# Reviewing a two-helix minibinder on a ferritin-like domain

## The site and the starting design

The target was a ferritin-like domain-containing protein, possibly one domain of a longer chain. The binder was a 64-residue minibinder with two helices joined by a loop.

Target sequence: MRQGGSKRGRLKMTQSSGQSSGMSMKMTDLQDLYVEQLQDVYSTEQQLTQALGQMAQAASDPQLSQAFQMHLQQTQQQIQRLEQIFQNLGQQPGGKTCKAMQGIVAEGQETIQEKATPAVRDAALIAAAQRAEHYEISAYGTLRTYAQILGRQQDVDLLRTTEDEEKATDQKLTGLASSINMEANNG

Starting binder sequence: MKLSKKSRRERLARRRFQKKFAAKQIEFLIKQLKEAKKNGGFPSTKRNIKKQLKFYIKQFKALQ

Modelled complex:
Amino acid sequence: MRQGGSKRGRLKMTQSSGQSSGMSMKMTDLQDLYVEQLQDVYSTEQQLTQALGQMAQAASDPQLSQAFQMHLQQTQQQIQRLEQIFQNLGQQPGGKTCKAMQGIVAEGQETIQEKATPAVRDAALIAAAQRAEHYEISAYGTLRTYAQILGRQQDVDLLRTTEDEEKATDQKLTGLASSINMEANNG
Amino acid sequence: MKLSKKSRRERLARRRFQKKFAAKQIEFLIKQLKEAKKNGGFPSTKRNIKKQLKFYIKQFKALQ
């Protein structure tokens, strides 16, 4: 004899964002997926505002610290672009927590707390930050493609701006990594 | 073990930087919160700004 909840009541794909929908299948078309993925990167960006501030304060190399500070300001602007998209959609941005970014942020926080020489800590901070950037590059590229198929050209433009900013940040971190990693090996 | 004079100077500079950074973030976030309230911003947006404000205010006080 089977036990447990009803067949319909235990699907783990709940969208408990505080929205009152919760109908039969939660994602039945591309727009549903688009909204869900937008909510995911909204959580990502909110988590990164905390993480980038901590990294900027923990970095020993002044250029690395400045790169984190500048990217924190960009991240604030990226949140505003997401809010514009949610306003255009008539949808709420919150209600979802990005688990992938929780893991990336947790690993970055371990780096900040670890006893290491300044250069080794800086090298580790770059590695953690670039993992976050590549996650975002993937996420925003996907969102841009969805927005294009949905015919949402204003969203495409906003998402491309953010995607390009993340790519530029990744390239800047790669440039800083060359000297910082060499310094970490010497010391 | 006693830290060198250079190491003490570096720690003081870092503390001053962290305090200034927190103050800049507080000022920026207050402005963002005012704009979100005026423009009817999403409840989640205002909640997240307040959360960040609490963090930096606590940090700023700890660095006094």

Both the structures and the binding effects described here were computed from models, and no experiment has yet tested them.

The site ran along target helices from Y42 to P62 and from Q69 to Q87, with loop residues at A59, S60 and Q91 to G94. It was rich in glutamine, with an acidic residue at E83 and small residues at G53, A56 and A58.

In the starting model, binder helix 1 faced the Q57 to S60 stretch through R14 and Q18, while F21 rested against G53, A56, Q57 and Q69. The binder's loop residue F42 lay against E83, F86, Q87, Q92 and P93. On helix 2, T45 bonded to Y42 and E83, Q52 to T49, and Q59 to Q57, while N48 made contact with Q46.

## Two approaches to Q57

The first candidate carried Q18R, in the middle of helix 1. Q18 lay against the target's Q57, and its backbone hydrogen-bonded to the same residue. Flag on Q18R: possible affinity gain, by prediction. R18 kept the side-chain packing against Q57, although the backbone bond was no longer seen. The contacts listed did not explain the gain. R18 joined the template.

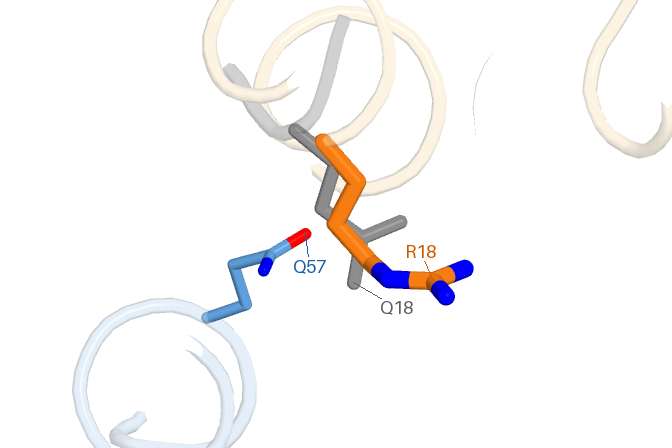
Close-up of Q18R beside target residue Q57, with the old side chain in gray, the new one in orange and the target in blue. Here and below, any dashes link polar atoms that lie close in one sampled model; some don't hold up in repeat predictions, and the text doesn't count them.

The next candidate tried Q59S, near the end of helix 2, where Q59 hydrogen-bonded to the target's Q57. Following Q59S, predicted binding was reduced. S59 made only slight contact with Q57 and the hydrogen bond was gone. Serine is also polar but shorter, so it probably could not reach as well. The template kept Q59.

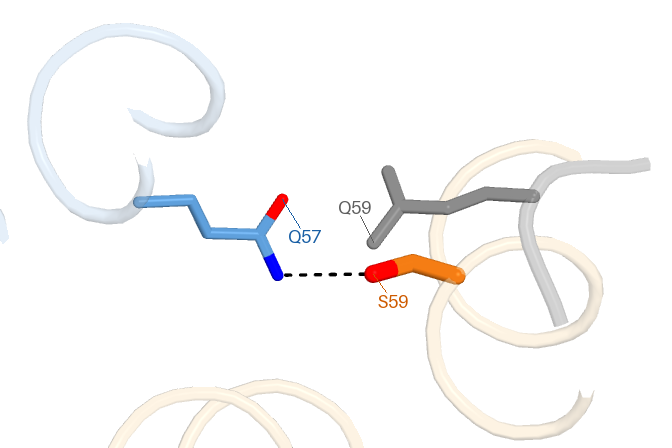
Close-up of Q59S with target residue Q57.

## The N-terminal tail

M1F changed the first residue of the binder, in the flexible stretch before helix 1. M1 had only a glancing contact with the target's T117. What M1F did to predicted binding was leave it about as it was. F1 held no lasting contact with the target, which suggests that this end lay too far from the site to matter much. M1 stayed.

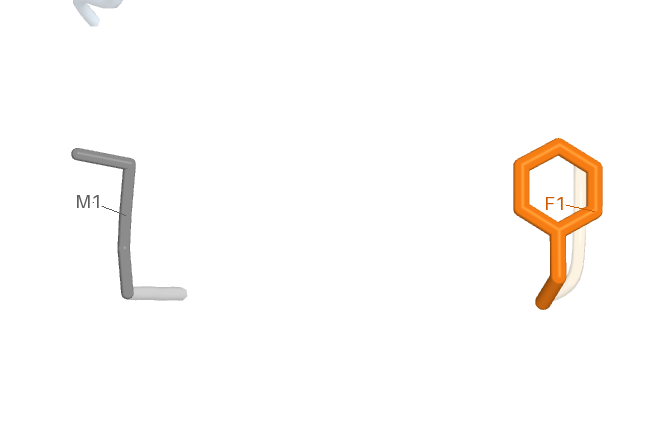
Close-up of M1F, with the old binder laid onto the new pose and no target residue near enough to be drawn.

K2M, one residue along, replaced a charged side chain that had no stable target contact. Grafting K2M onto the template left its predicted grip essentially unchanged. M2 found no stable contact either, in keeping with a position outside the interface. K2 stayed.

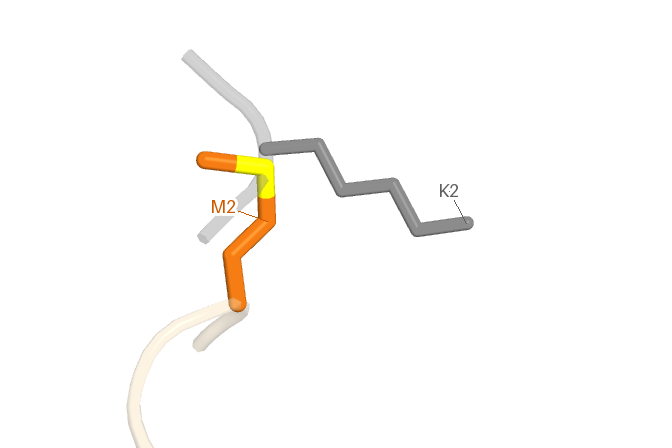
Close-up of K2M, with the old binder laid onto the new pose and no target residue near enough to be drawn.

## Around Q76 and E83, and back to Q57

One candidate combined Q32M, late in helix 1, with T45R, early in helix 2. Q32 brushed the target's Q80, while T45 hydrogen-bonded to E83 and rested against it. The Q32M/T45R variant of the binder gained predicted affinity. M32 now lay against Q76. R45 formed a salt bridge with E83, hydrogen-bonded to Q76 and covered part of I79. Opposite charges at R45 and E83 offer a likely reason, but the pair was tested together, so neither mutation could claim the gain alone. Both joined the template.

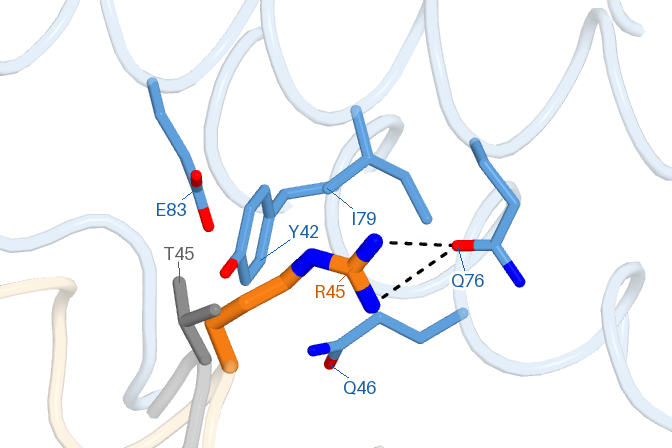
Close-up of T45R with target residues Y42, Q46, Q76, I79 and E83.

Q59R returned to the end of helix 2, where Q59 still hydrogen-bonded to the target's Q57. With Q59R, this binder was predicted to grip the target far worse. The model no longer placed the binder reliably, so there were no trustworthy new contacts to read. Arginine's greater length and positive charge may have suited this spot poorly. Q59 remained.

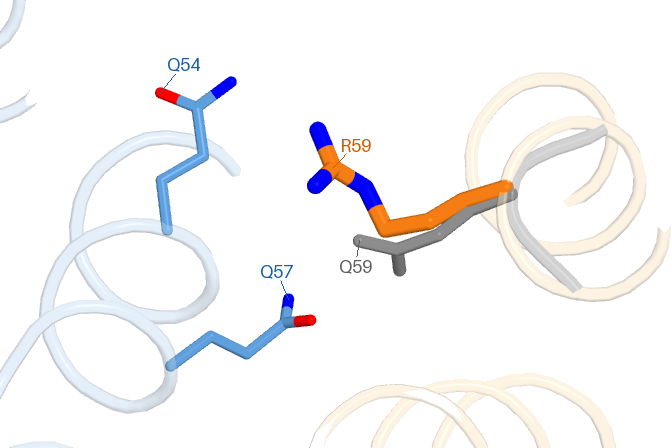
Close-up of Q59R, laid onto the earlier design's pose, with target residues Q54 and Q57.

F28V shortened a side chain on helix 1, where F28 lay against the target's Q76. Flag on F28V: possible affinity gain, again only predicted. V28 had no lasting contact with the target, so the gain came despite a lost contact and the interface did not explain it. V28 joined the template.

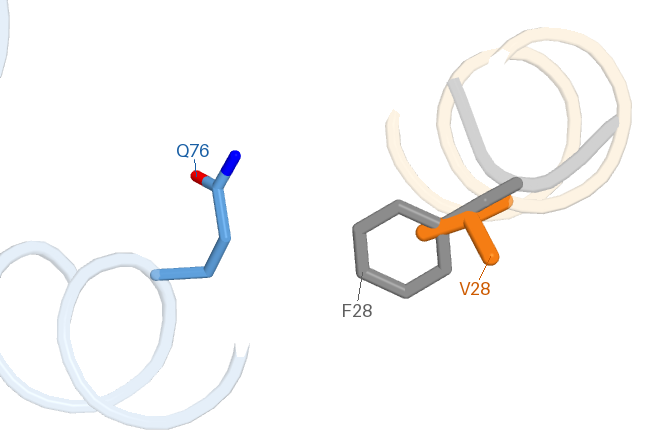
Close-up of F28V with target residue Q76.

Q59V placed a nonpolar side chain where Q59 hydrogen-bonded to the target's Q57. Following Q59V, predicted binding was sharply reduced. V59 only grazed Q57. Elsewhere, binder residue Q52 gained a hydrogen bond to Q76 and packing against T49, while R45 lost its bond to Q76. Valine's side chain cannot hydrogen-bond, which probably contributed to the loss. Q59 was retained.

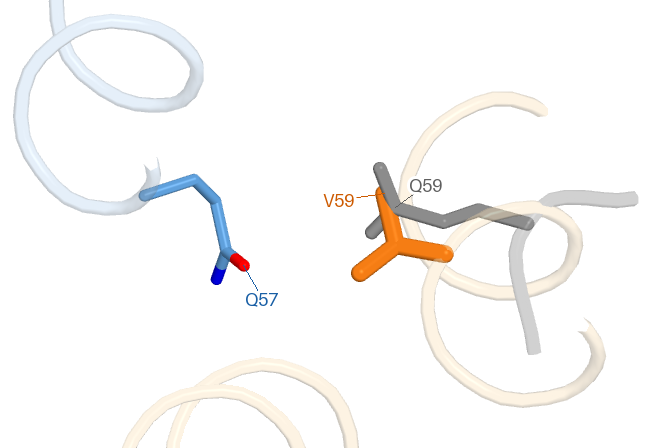
Close-up of Q59V with target residue Q57.

R45M tested the arginine on its own. R45 held a salt bridge with the target's E83, a hydrogen bond to Q76 and packing against I79 and E83. What R45M did to predicted binding was weaken it severely. M45 still lay against E83, but the other contacts were gone, and Q52 lost its hydrogen bond to T49. Methionine has no charge to pair with E83, a plausible cause of the drop. R45 stayed.

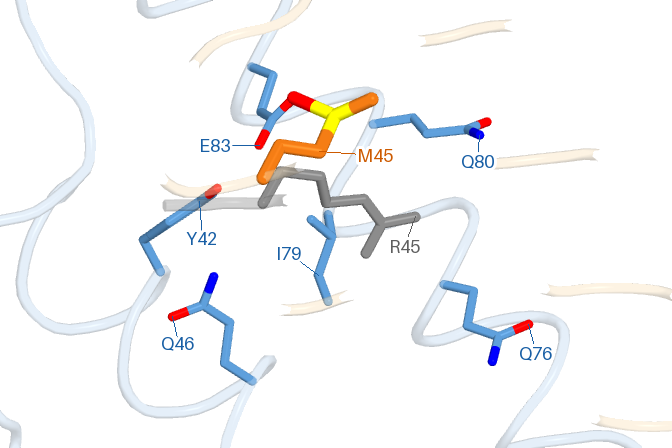
Close-up of R45M with target residues Y42, Q46, Q76, I79, Q80 and E83.

## Along the second helix

The next candidate joined P43M, at the start of helix 2, to Y56R and Q59F near its end. P43 grazed the target's Q92, Y56 made light contact with G53 and Q57, and Q59 hydrogen-bonded to Q57. Grafting the three mutations onto the template greatly loosened its predicted grip on the target. The binder's placement became unreliable, leaving no new contacts to interpret. Phenylalanine could not replace the hydrogen bond of Q59, but the three changes could not be separated. None was carried forward.

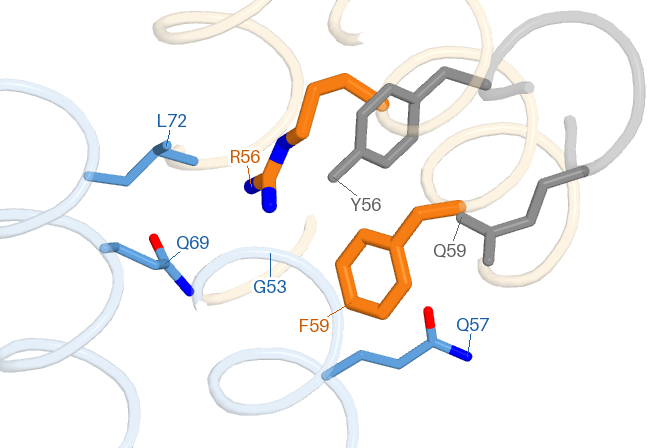
Close-up of Y56R and Q59F with target residues G53, Q57, Q69 and L72.

Another trio was S44A, F55W and Y56H, all on helix 2. S44 lightly touched the target's Y42, Q46, P93 and G94; F55 grazed Q54; and Y56 grazed G53 and Q57. The S44A/F55W/Y56H variant gained predicted affinity. The backbone of A44 hydrogen-bonded to Q46, W55 lay against G53, Q54 and Q57, and H56 made only light contact with G53 and L72.

There were shifts elsewhere too. R14 now rested on S60, F17 on Q69, and the backbone of R18 bonded to Q57. F42 lost its packing against F86, and Q59 lost its hydrogen bond to Q57. Tryptophan's larger aromatic surface may have helped, though the trio was never split. All three mutations joined the template.

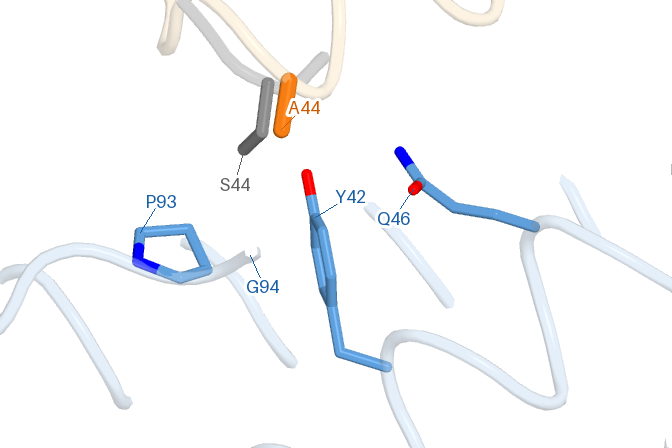
Close-up of S44A with target residues Y42, Q46, P93 and G94.

A44T and N48L then came together on the same helix. The backbone of A44 bonded to the target's Q46. The side chain of N48 hydrogen-bonded to the backbone of Q46 and to T49, and also packed against Q46. With A44T and N48L, this binder was predicted to grip the target far worse.

T44 had only light contact with Y42, Q46 and G94, while L48 kept the packing against Q46 without the hydrogen bonds. R45 lost its bond to Q76, although Q25 gained contact with L72 and Q52 bonded to the backbone of T49. Leucine's inability to hydrogen-bond through its side chain is a likely factor, but the pair left the blame shared. A44 and N48 stayed.

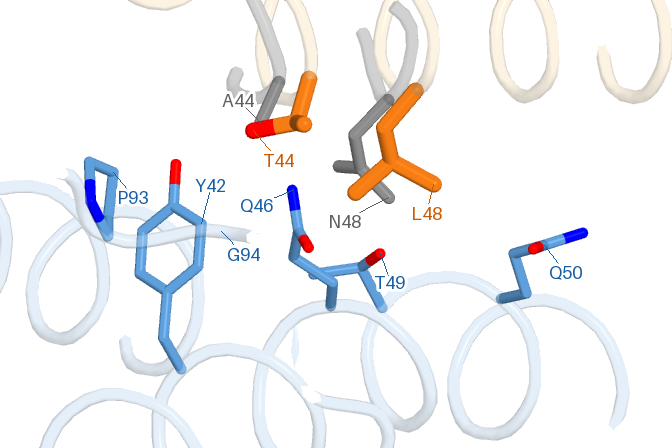
Close-up of N48L and A44T with target residues Y42, Q46, T49, Q50, P93 and G94.

## The S60 loop and the Q50 edge

R14K kept a positive charge on helix 1, where R14 rested against the target's S60. Flag on R14K: probable no-op for predicted affinity. K14 hydrogen-bonded to S60 and to the backbone of A58, and A44 gained packing against Y42. Why these added contacts brought no clear benefit was not evident from the model. R14 stayed.

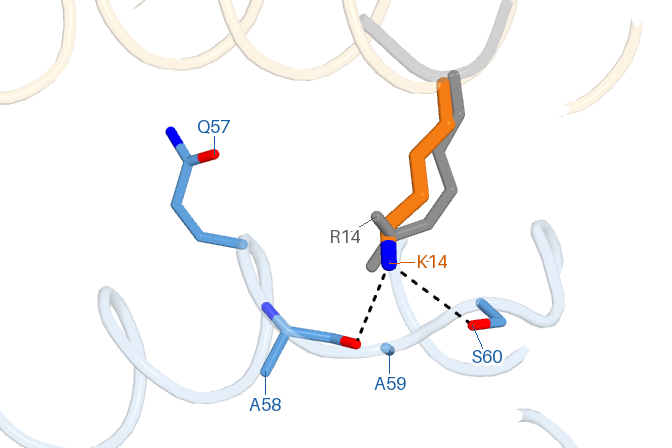
Close-up of R14K with target residues Q57, A58, A59 and S60.

R14E reversed the charge at the same position, again replacing the packing of R14 against S60. Following R14E, predicted binding was essentially unaltered. E14 had no lasting target contact, and F17 lost its packing against Q69. The side chain at position 14 therefore seemed to contribute little in this template. R14 stayed.

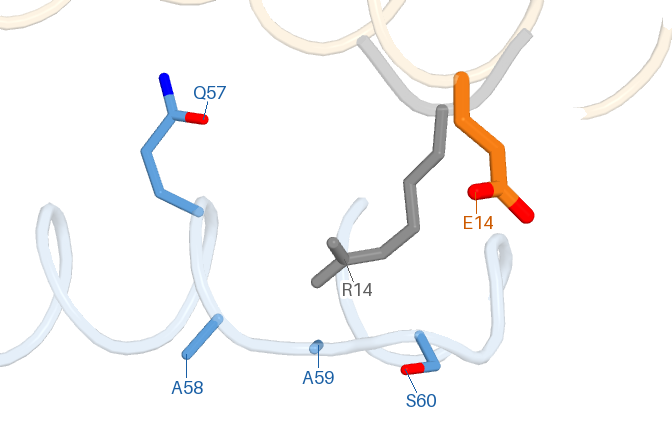
Close-up of R14E with target residues Q57, A58, A59 and S60.

R14F was next paired with F17W, one helical turn further along. R14 rested on the target's S60, and F17 on S65 and Q69. What R14F and F17W did to predicted binding was weaken it. F14 covered A59 and S60, while W17 kept S65 but lost Q69. R18 also lost its side-chain hydrogen bonds to Q57, which may account for part of the drop. The two mutations were not separated, and neither was kept.

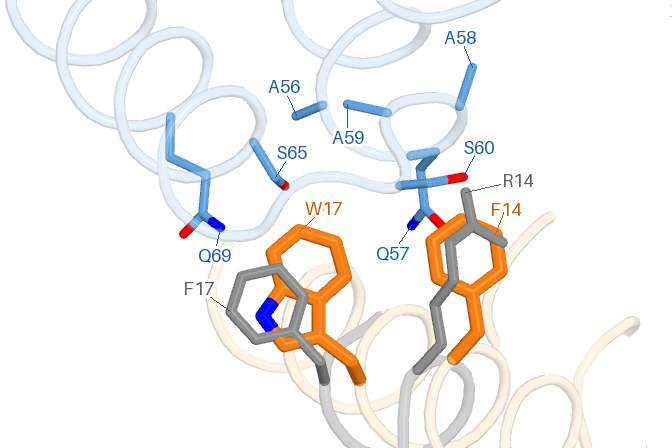
Close-up of F17W and R14F with target residues A56, Q57, A58, A59, S60, S65 and Q69.

K51H changed a helix 2 residue that lay against the target's Q50. Grafting K51H onto the template left its predicted grip on the target about the same. H51 packed against Q50 as K51 had, so the similar outcome fits the similar contact. K51 stayed.

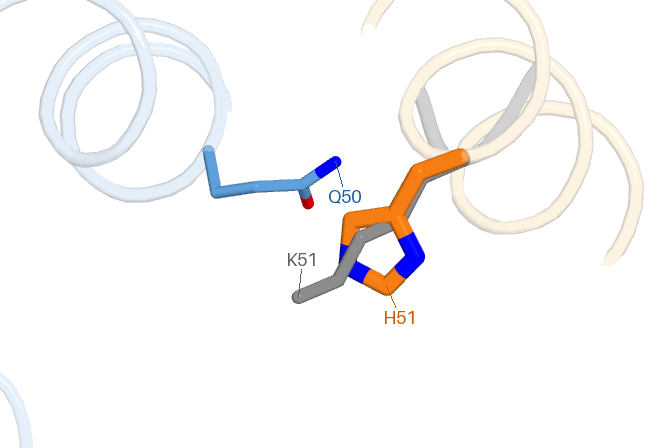
Close-up of K51H with target residue Q50.

F17R went back to helix 1, where F17 rested on the target's S65 and Q69. The F17R variant of the binder gained predicted affinity. The side chain of R17 hydrogen-bonded to the backbone of S60 and packed against P62, in place of the former contacts. Arginine can form a hydrogen bond that phenylalanine cannot, a plausible source of the gain. R17 joined the template.

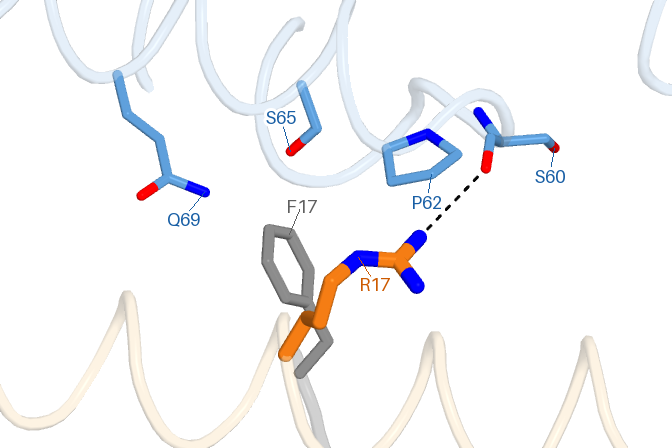
Close-up of F17R with target residues S60, P62, S65 and Q69.

L29Q on helix 1 was combined with K51E on helix 2. L29 grazed the target's Q76, and K51 lay against Q50. With L29Q and K51E, this binder was predicted to grip the target about the same. Q29 still grazed Q76, E51 touched Q50 only lightly, and Q25 gained packing against L72. The weaker contact at Q50 seemed to cost little, though the paired change could have hidden opposing effects. Neither mutation was adopted.

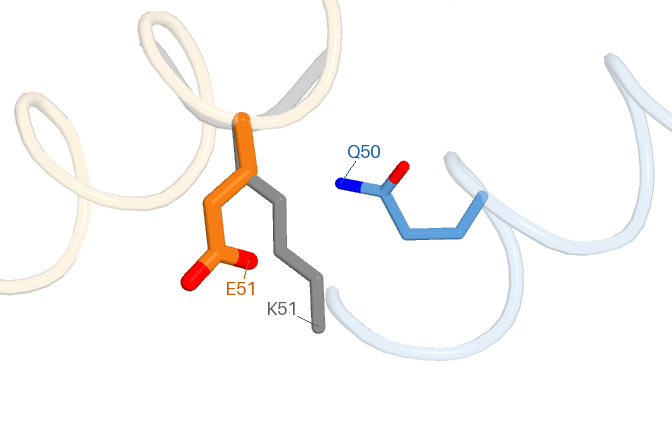
Close-up of K51E with target residue Q50.

## The best design

The best design overall was the template that gained F17R. It carried F17R, Q18R, F28V, Q32M, S44A, T45R, F55W and Y56H, and was predicted to bind far better than the starting design, with a confidently modeled interface.

Final binder sequence: MKLSKKSRRERLARRRRRKKFAAKQIEVLIKMLKEAKKNGGFPARKRNIKKQLKWHIKQFKALQ

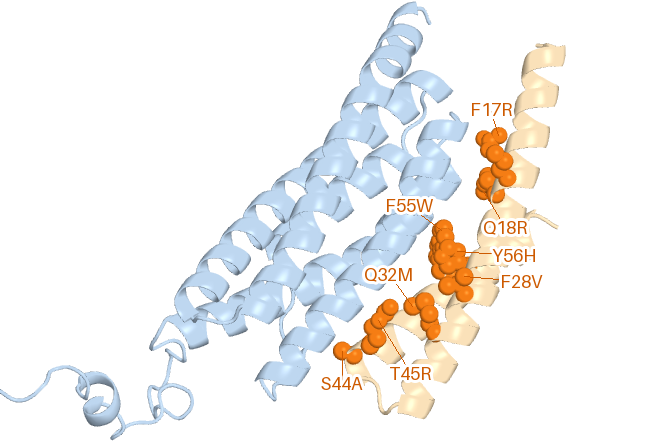
The whole final complex, with the target in pale blue, the binder in pale orange and the side chains that differ from the start as orange spheres.

## What this target wants from a binder

The predictions favored polar side chains that could meet the target's glutamines and exposed backbone. On helix 1, arginine was preferred to glutamine at position 18 and to phenylalanine at position 17. In the final model, R18 bonded to Q57 and R17 to the backbone of S60. Position 14 tolerated lysine or glutamate, so its contacts looked less decisive.

On helix 2, the clearest charged contact was R45 with E83. Replacing that arginine with methionine was predicted to be very costly. N48 is worth keeping for its hydrogen bonds to T49 and the backbone of Q46, although its leucine replacement was tested only alongside A44T. Q59 also merits caution: serine, arginine and valine each did worse there. Its hydrogen bond to Q57 was not indispensable, however, since it disappeared in the successful S44A/F55W/Y56H candidate.

Aromatic residues suited some places and not others. W55 covered G53, Q54 and Q57 in the final model, but its benefit was never separated from those of A44 and H56. F21 and F42 supplied broad packing and were never varied. At position 28, valine was favored over phenylalanine for reasons the contacts did not show.

The N-terminal tail and position 51 offered little predicted return. The predictions favor keeping R45, N48 and Q59, preserving the arginines at 17 and 18, and avoiding nonpolar replacements where a side chain already hydrogen-bonds to the target.